Mutating a nanobody against a PadR transcription regulator

The target is a Bacillota protein annotated as containing a PadR transcription regulator C-terminal domain: MISFRVEIVGNKLEKKYYTLMDDGKAKLNEWIFVPTPELLATKDEFILKLYFIDDKKDGKLEKMFEEQIMLHQEKLEHLKFRMQTIFASQKEKELNYGHYLILNHAINREEGYLLWLTDQYIYIEKNEEL

The starting nanobody is: QVQLVESGGGLVQAGGSLRLSCTASGRISINSRFAWFRQAPGKEREFLATVMLLSGKTYYMDSVKGRFTISRDKGKNTVYLQMDSLKPEDTAVYYCTASDIINPDDEYWGQGTQVTVSS

Structure prediction before any mutation:
């Protein structure tokens, strides 16, 4: 939705401006209905680095996980604070439901990531076989 | 499983200082957040300050900011509350809590320690 501003007077110009706004809404609605058929892989540099770790006892692994845990803890708390302030009531969630779903998804993703990091860190720190 | 034990409470004159300690026994998550609350007679519990175990990041309510300092010793699973410039209004039972930021319903509470500030 992009409004085109033209200050020149004329019925034809008013029609172009109006048509662009309507055409933009129509194209957006069409795009929303197009299926999303592929699940794209996300790039995660931390996960890529794990590809090159051969041994659980690698001395760098414990520090790598601890650093990630700290980063994800801070991000999760920030996202939860945003949820609490932006979507404090059911009415606010329902008025902006798509945005609520996006934030809710981000929180769930970070909780899962942090849980996985923590579970693996416990085994890495103890240096025990699974 | 986890038990929290507070210590360091007592009687102090206005303007004085106390240092509270809270030690967790048992296994505590690296995702733990410690907090201090207080409850004066006939009043609701009041949140005061919190600290993240791993990062050490802190937050304070305005009522105690500048007078109270929360800190932690990650290696000892211990949290501290340094209370300076104490006022009679600070008289309360002080509680230590620990919770997991992923599972906040897994919250543990100490038994509390009495702080009494005389005028």
């Amino acid at each position: 939705m992009i409004s085109f501003r033209v200050e020149i007077v004329g019925n034809k110009l008013e029609k172009k401006y109006y048509t662009l706004m309507d055409d933009g809404k129509a194209k957006l609605n069409e795009w929303i209905f197009v299926p999303t058929p592929e699940l794209l892989a996300t790039k995660d540099e931390f996960i890529l680095k794990l590809y090159f770790i051969d041994d659980k006892k690698d001395g760098k692994l414990e520090k790598m996980f601890e650093e990630q845990i700290m980063l994800h803890q801070e991000k999760l708390e920030h996202l939860k604070f945003r949820m609490q302030t932006i979507f404090a009531s059911q009415k606010e969630k329902e008025l902006n439901y798509g945005h609520y779903l996006i934030l809710n998804h981000a929180i769930n993703r970070e909780e899962g990531y942090l849980l996985w990091l923590t579970d693996q860190y416990i085994y890495i720190e103890k240096n025990e076989e699974l | 499983q986890v038990q929290l034990v507070e210590s360091g409470g007592g009687l102090v004159q206005a303007g004085g200082s106390l240092r509270l300690s809270c030690t967790a026994s048992g296994r505590i998550s690296i995702n733990s957040r410690f907090a201090w609350f207080r409850q004066a007679p006939g009043k609701e519990r009041e949140f005061l300050a919190t600290v993240m175990l791993l990062s050490g990041k802190t937050y304070y309510m305005d009522s105690v900011k500048g007078r109270f300092t929360i800190s932690r010793d990650k290696g000892k699973n211990t949290v501290y509350l340094q209370m300076d410039s104490l006022k009679p209004e600070d008289t309360a039972v002080y509680y230590c809590t620990a919770s997991d930021i992923i599972n906040p319903d897994d919250e543990y509470w100490g038994q509390g320690t009495q702080v009494t500030v005389s005028s």

The site is helical. Target residues I69, M70, L114, L115 and Y121 offer hydrophobic surface, alongside polar Q73 and T118 and charged E66, E77 and K80. All mutations are in the nanobody, and residues are numbered sequentially along each chain. The structures and binding effects described here may be plausible, but they are computed, not measured.

1. Problem: What does I101N in CDR3 do to the starting design? Solution: The predicted effect is strongly negative. I101 lies against target Q73, E77 and L114, and its backbone hydrogen-bonds to K80. The mutant has no reliable binding pose, suggesting that polar asparagine cannot replace this packing.

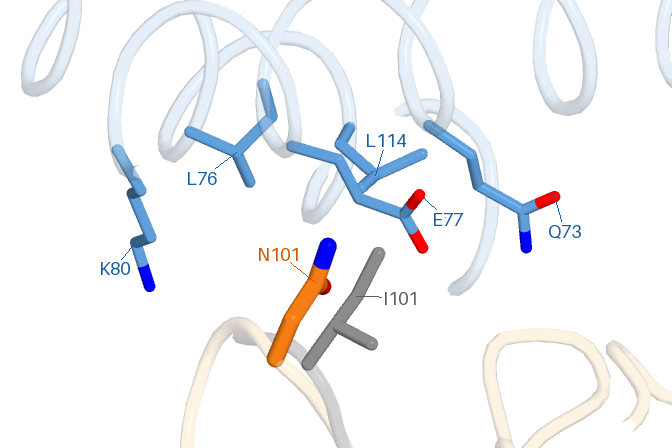
I101N near target Q73, E77, K80 and L114, with the old side chain gray, the new one orange and target residues blue. Here and below, any dashes link polar atoms that lie close in one sampled model; the description keeps to bonds found in a majority of the models.

2. Problem: How does I30T in CDR1 fare with I102Y in CDR3? Solution: The predicted effect is negative, and large. I30 touches target I69 and Y121, while I102 covers L114 and L115. No convincing pose remains. Threonine may be too polar or tyrosine too bulky, but the pair cannot tell us which.

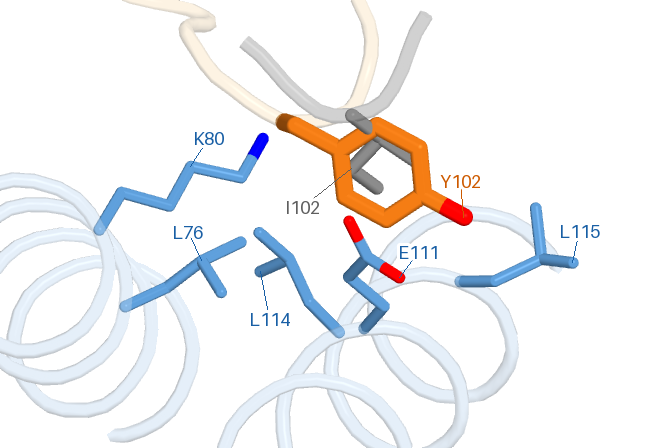
I102Y beside target E111, L114 and L115.

3. Problem: What about L54S in CDR2 with I102V in CDR3? Solution: Together they have a sharply negative predicted effect. L54 spans target E66, I69, M70 and Q73, and I102 meets L114 and L115. Both replacements are smaller, so lost hydrophobic packing may explain why the model finds no dependable pose.

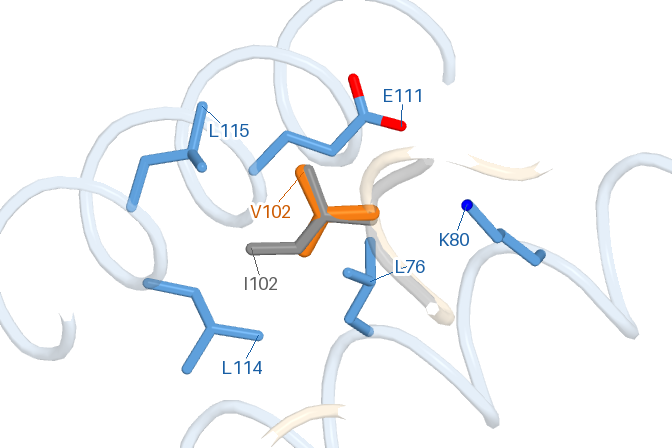
I102V beside target L76, L114 and L115.

4. Problem: What happens with R27K and I30P, both in CDR1? Solution: The predicted effect is neutral, so the starting design stays. R27 sits near the like-charged target K126, whereas K27 makes no lasting contact. P30 keeps the backbone hydrogen bond to target Q73 and touches T118, Y121 and I122. Its nonpolar ring seems an adequate substitute for isoleucine.

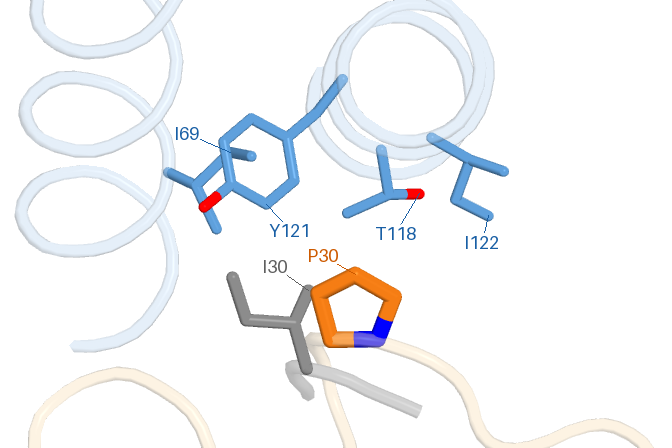
I30P with target I69, T118, Y121 and I122.

5. Problem: How does S55L in CDR2 compare? Solution: Its predicted effect is negative. S55 touches only target M70, while leucine also reaches E66, I69 and Y121. However, nanobody I30 and N31 lose their hydrogen bonds to target Q73. The larger side chain appears to shift the binder, gaining packing at the expense of those bonds.

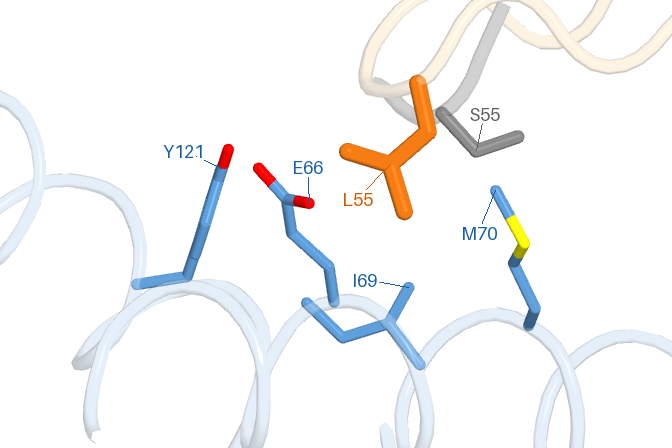
S55L near target E66, I69, M70 and Y121, with the old binder overlaid on the new pose.

6. Problem: What does I101T in CDR3 do? Solution: The predicted effect is heavily negative. The packing against target Q73, E77 and L114 gives way to an uncertain pose. Threonine is branched like isoleucine but smaller and more polar, so this result and I101N both point to a need for hydrophobic bulk.

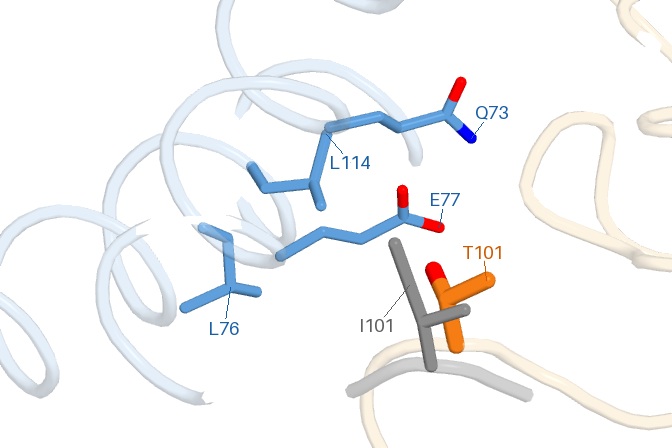
I101T among target Q73, L76, E77 and L114.

7. Problem: How do N31D and R33K work together in CDR1? Solution: They have a large negative predicted effect. N31 hydrogen-bonds to target Q73 and T118, and R33 forms a salt bridge with E77. The mutant cannot be placed reliably. Aspartate lacks asparagine's donor group and lysine has less reach than arginine, and either could matter.

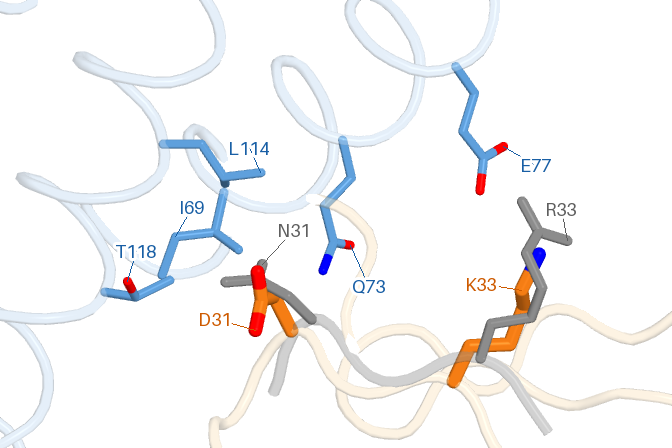
N31D and R33K with target Q73, E77, L114 and T118.

8. Problem: What comes of M52Y in CDR2? Solution: The predicted effect is neutral, and the mutation is not kept. Methionine touches target Q73, whereas tyrosine rests against E77 and hydrogen-bonds to it. Nanobody I101 meanwhile loses contact with target L114, perhaps cancelling the gain.

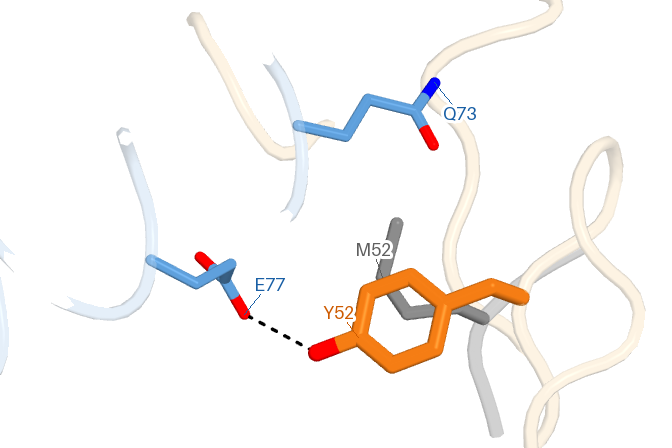
M52Y beside target Q73 and E77.

9. Problem: What about S32L in CDR1 with P104W in CDR3? Solution: The predicted effect is positive, making this the best design so far. Neither original residue holds a steady contact, and neither does L32. W104 reaches target K80, which also gains a hydrogen bond to the backbone of nanobody I102. An aromatic ring suits lysine's long side chain, though S32L may contribute indirectly.

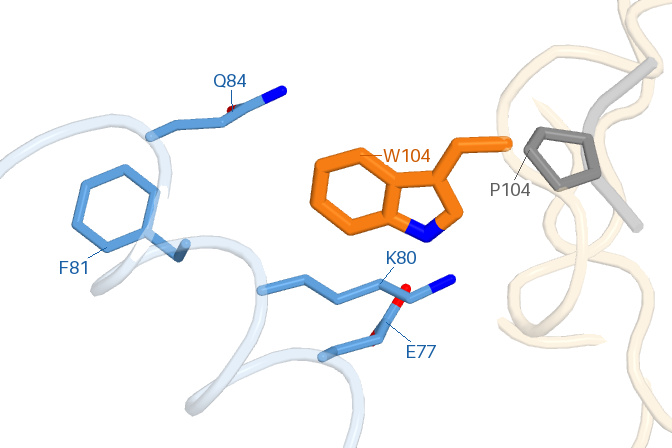
P104W near target E77, K80, F81 and Q84.

10. Problem: What happens when M52Y in CDR2 and D106I in CDR3 join the best design so far? Solution: The predicted effect is positive, and both carry forward. Y52 again trades target Q73 for packing and a hydrogen bond with E77, and nanobody W104 now engages E77 likewise. Nanobody I101 loses target K80 and L114. Position 106 stays out of contact. Since M52Y was neutral earlier, the gain may depend on the previous pair or on D106I, which removes a negative charge from a binder facing several glutamates.

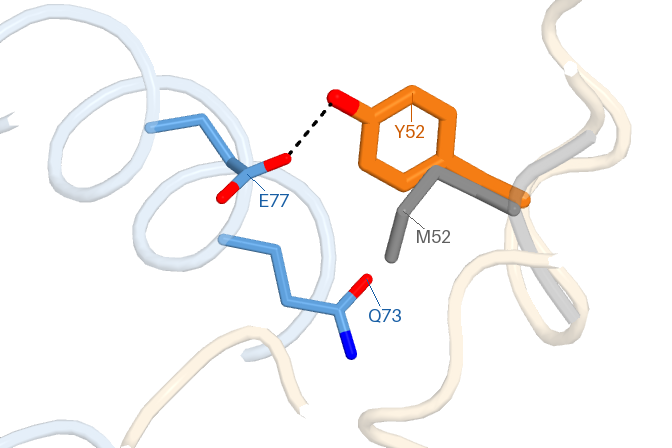
M52Y with target Q73 and E77.

11. Problem: How does T58A in CDR2 fare? Solution: Here the predicted effect is positive, giving a new best design so far. Neither threonine nor alanine steadily touches the target, so direct contacts do not explain it. Nanobody Y52 gains packing against target Q73 and E74, and nanobody K57 against E74, hinting that the loop settles differently.

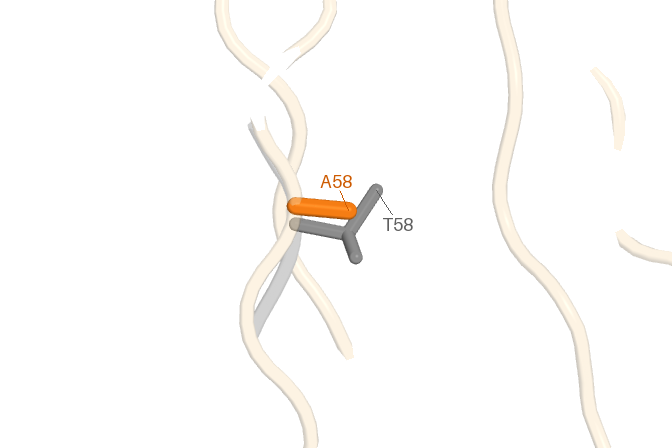
T58A, with no target residue close enough to draw.

12. Problem: What do R33V in CDR1 and K57S in CDR2 do? Solution: The predicted effect is strongly negative. R33 and K57 form salt bridges with target E77 and E74 respectively, and neither replacement keeps a contact. Nanobody Y52 and Y59 also lose interactions with E74. This acidic patch probably needs positive partners, though the two losses cannot be separated.

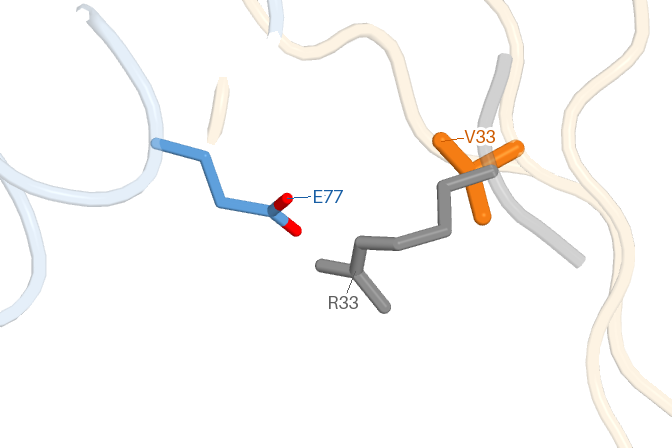
R33V near target E77.

13. Problem: How does Y52H in CDR2 pair with W104K in CDR3? Solution: A large negative effect is predicted. H52 keeps the hydrogen bond to target E77 but gives up Q73 and E74. W104 lies against target E77, K80 and F81, while K104 has no stable contact. Lost aromatic surface is a likely cause, and lysine may also be repelled by K80.

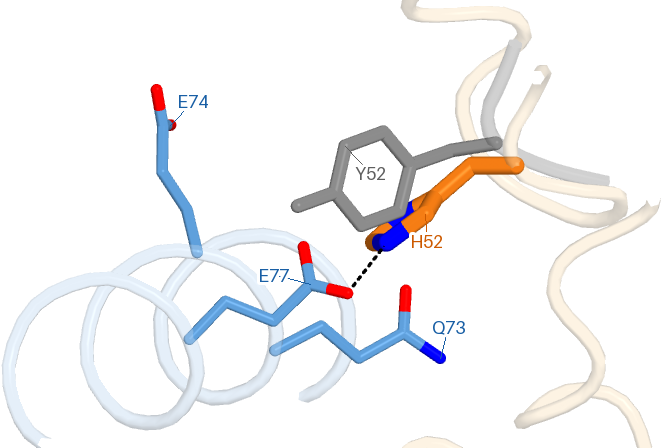
Y52H beside target Q73, E74 and E77.

14. Problem: What about N31S in CDR1 with S55K in CDR2? Solution: The predicted effect is steeply negative, and no trustworthy pose emerges. Serine may be too short to bridge target Q73 and T118 as N31 does. Lysine may also crowd target M70, where S55 sits, in keeping with the S55L result.

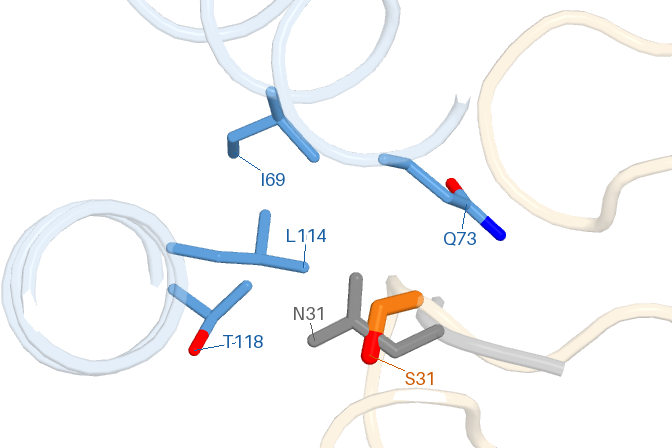
N31S among target I69, Q73, L114 and T118.

15. Problem: What does Y59W in CDR2 change? Solution: Its predicted effect is neutral, so Y59 stays. Tyrosine touches and hydrogen-bonds to target E74, while tryptophan makes no lasting contact. That interaction therefore looks dispensable.

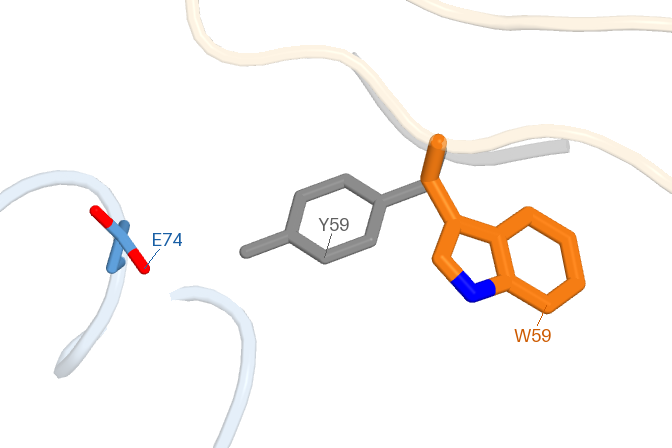
Y59W near target E74.

16. Problem: How do Y52R in CDR2 and W104Y in CDR3 fare? Solution: Their predicted effect is strongly negative. R52 forms a salt bridge with target E77 and still touches E74, but loses Q73. Y104 retains only target K80, losing F81 and the hydrogen bond to E77. The added salt bridge apparently cannot make up for what the original rings provide.

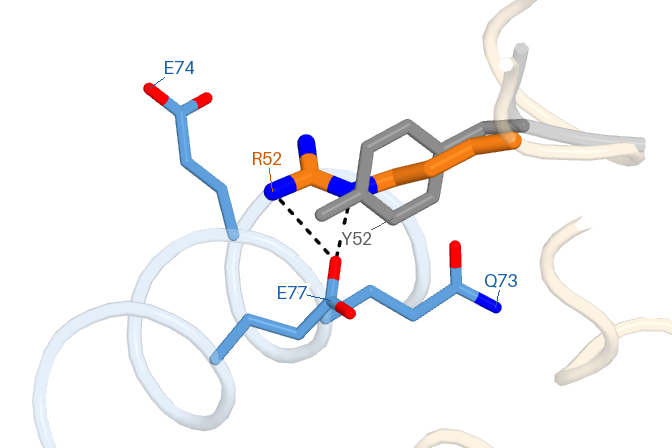
Y52R with target Q73, E74 and E77.

17. Problem: What is the result of I30N in CDR1? Solution: The predicted effect is negative by a wide margin. N30 keeps the backbone hydrogen bond to target Q73 but loses the packing against I69, T118 and Y121. Nanobody L54 also leaves target E66 and M70. Together with the tolerated proline and the poor threonine-containing mutant, this suggests that position 30 needs a nonpolar side chain.

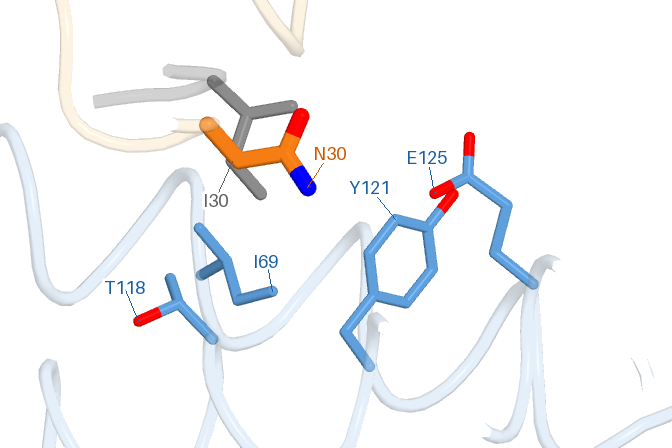
I30N near target I69, T118, Y121 and E125.

The best design overall is mutant 11, carrying S32L, M52Y, T58A, P104W and D106I. It is predicted to be far better than the start, with moderate confidence in the modelled interface. Its sequence is: QVQLVESGGGLVQAGGSLRLSCTASGRISINLRFAWFRQAPGKEREFLATVYLLSGKAYYMDSVKGRFTISRDKGKNTVYLQMDSLKPEDTAVYYCTASDIINWDIEYWGQGTQVTVSS

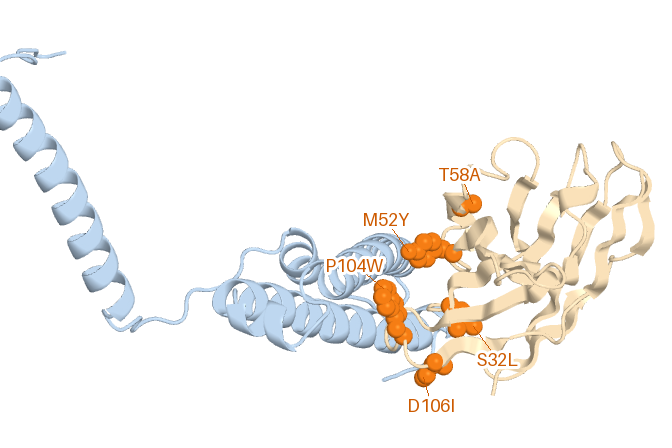
The final complex, with the target pale blue, the nanobody pale orange and the mutated side chains as orange spheres.

For this target, the predictions favor nonpolar side chains at nanobody positions 30 and 101, where single polar replacements are costly. Paired mutations offer less direct support for L54 against target I69 and M70, I102 against L114 and L115, and N31 bridging Q73 and T118. Around the target's acidic patch, they favor positive R33 and K57 facing E77 and E74, together with aromatic Y52 and W104, the latter extending to K80 and F81. Alanine is preferred to threonine at 58, while position 59 appears more forgiving. The changes to avoid are polar substitutions at the hydrophobic contacts, bulk at position 55, removal of both salt bridges at 33 and 57, and swapping out Y52 and W104 together.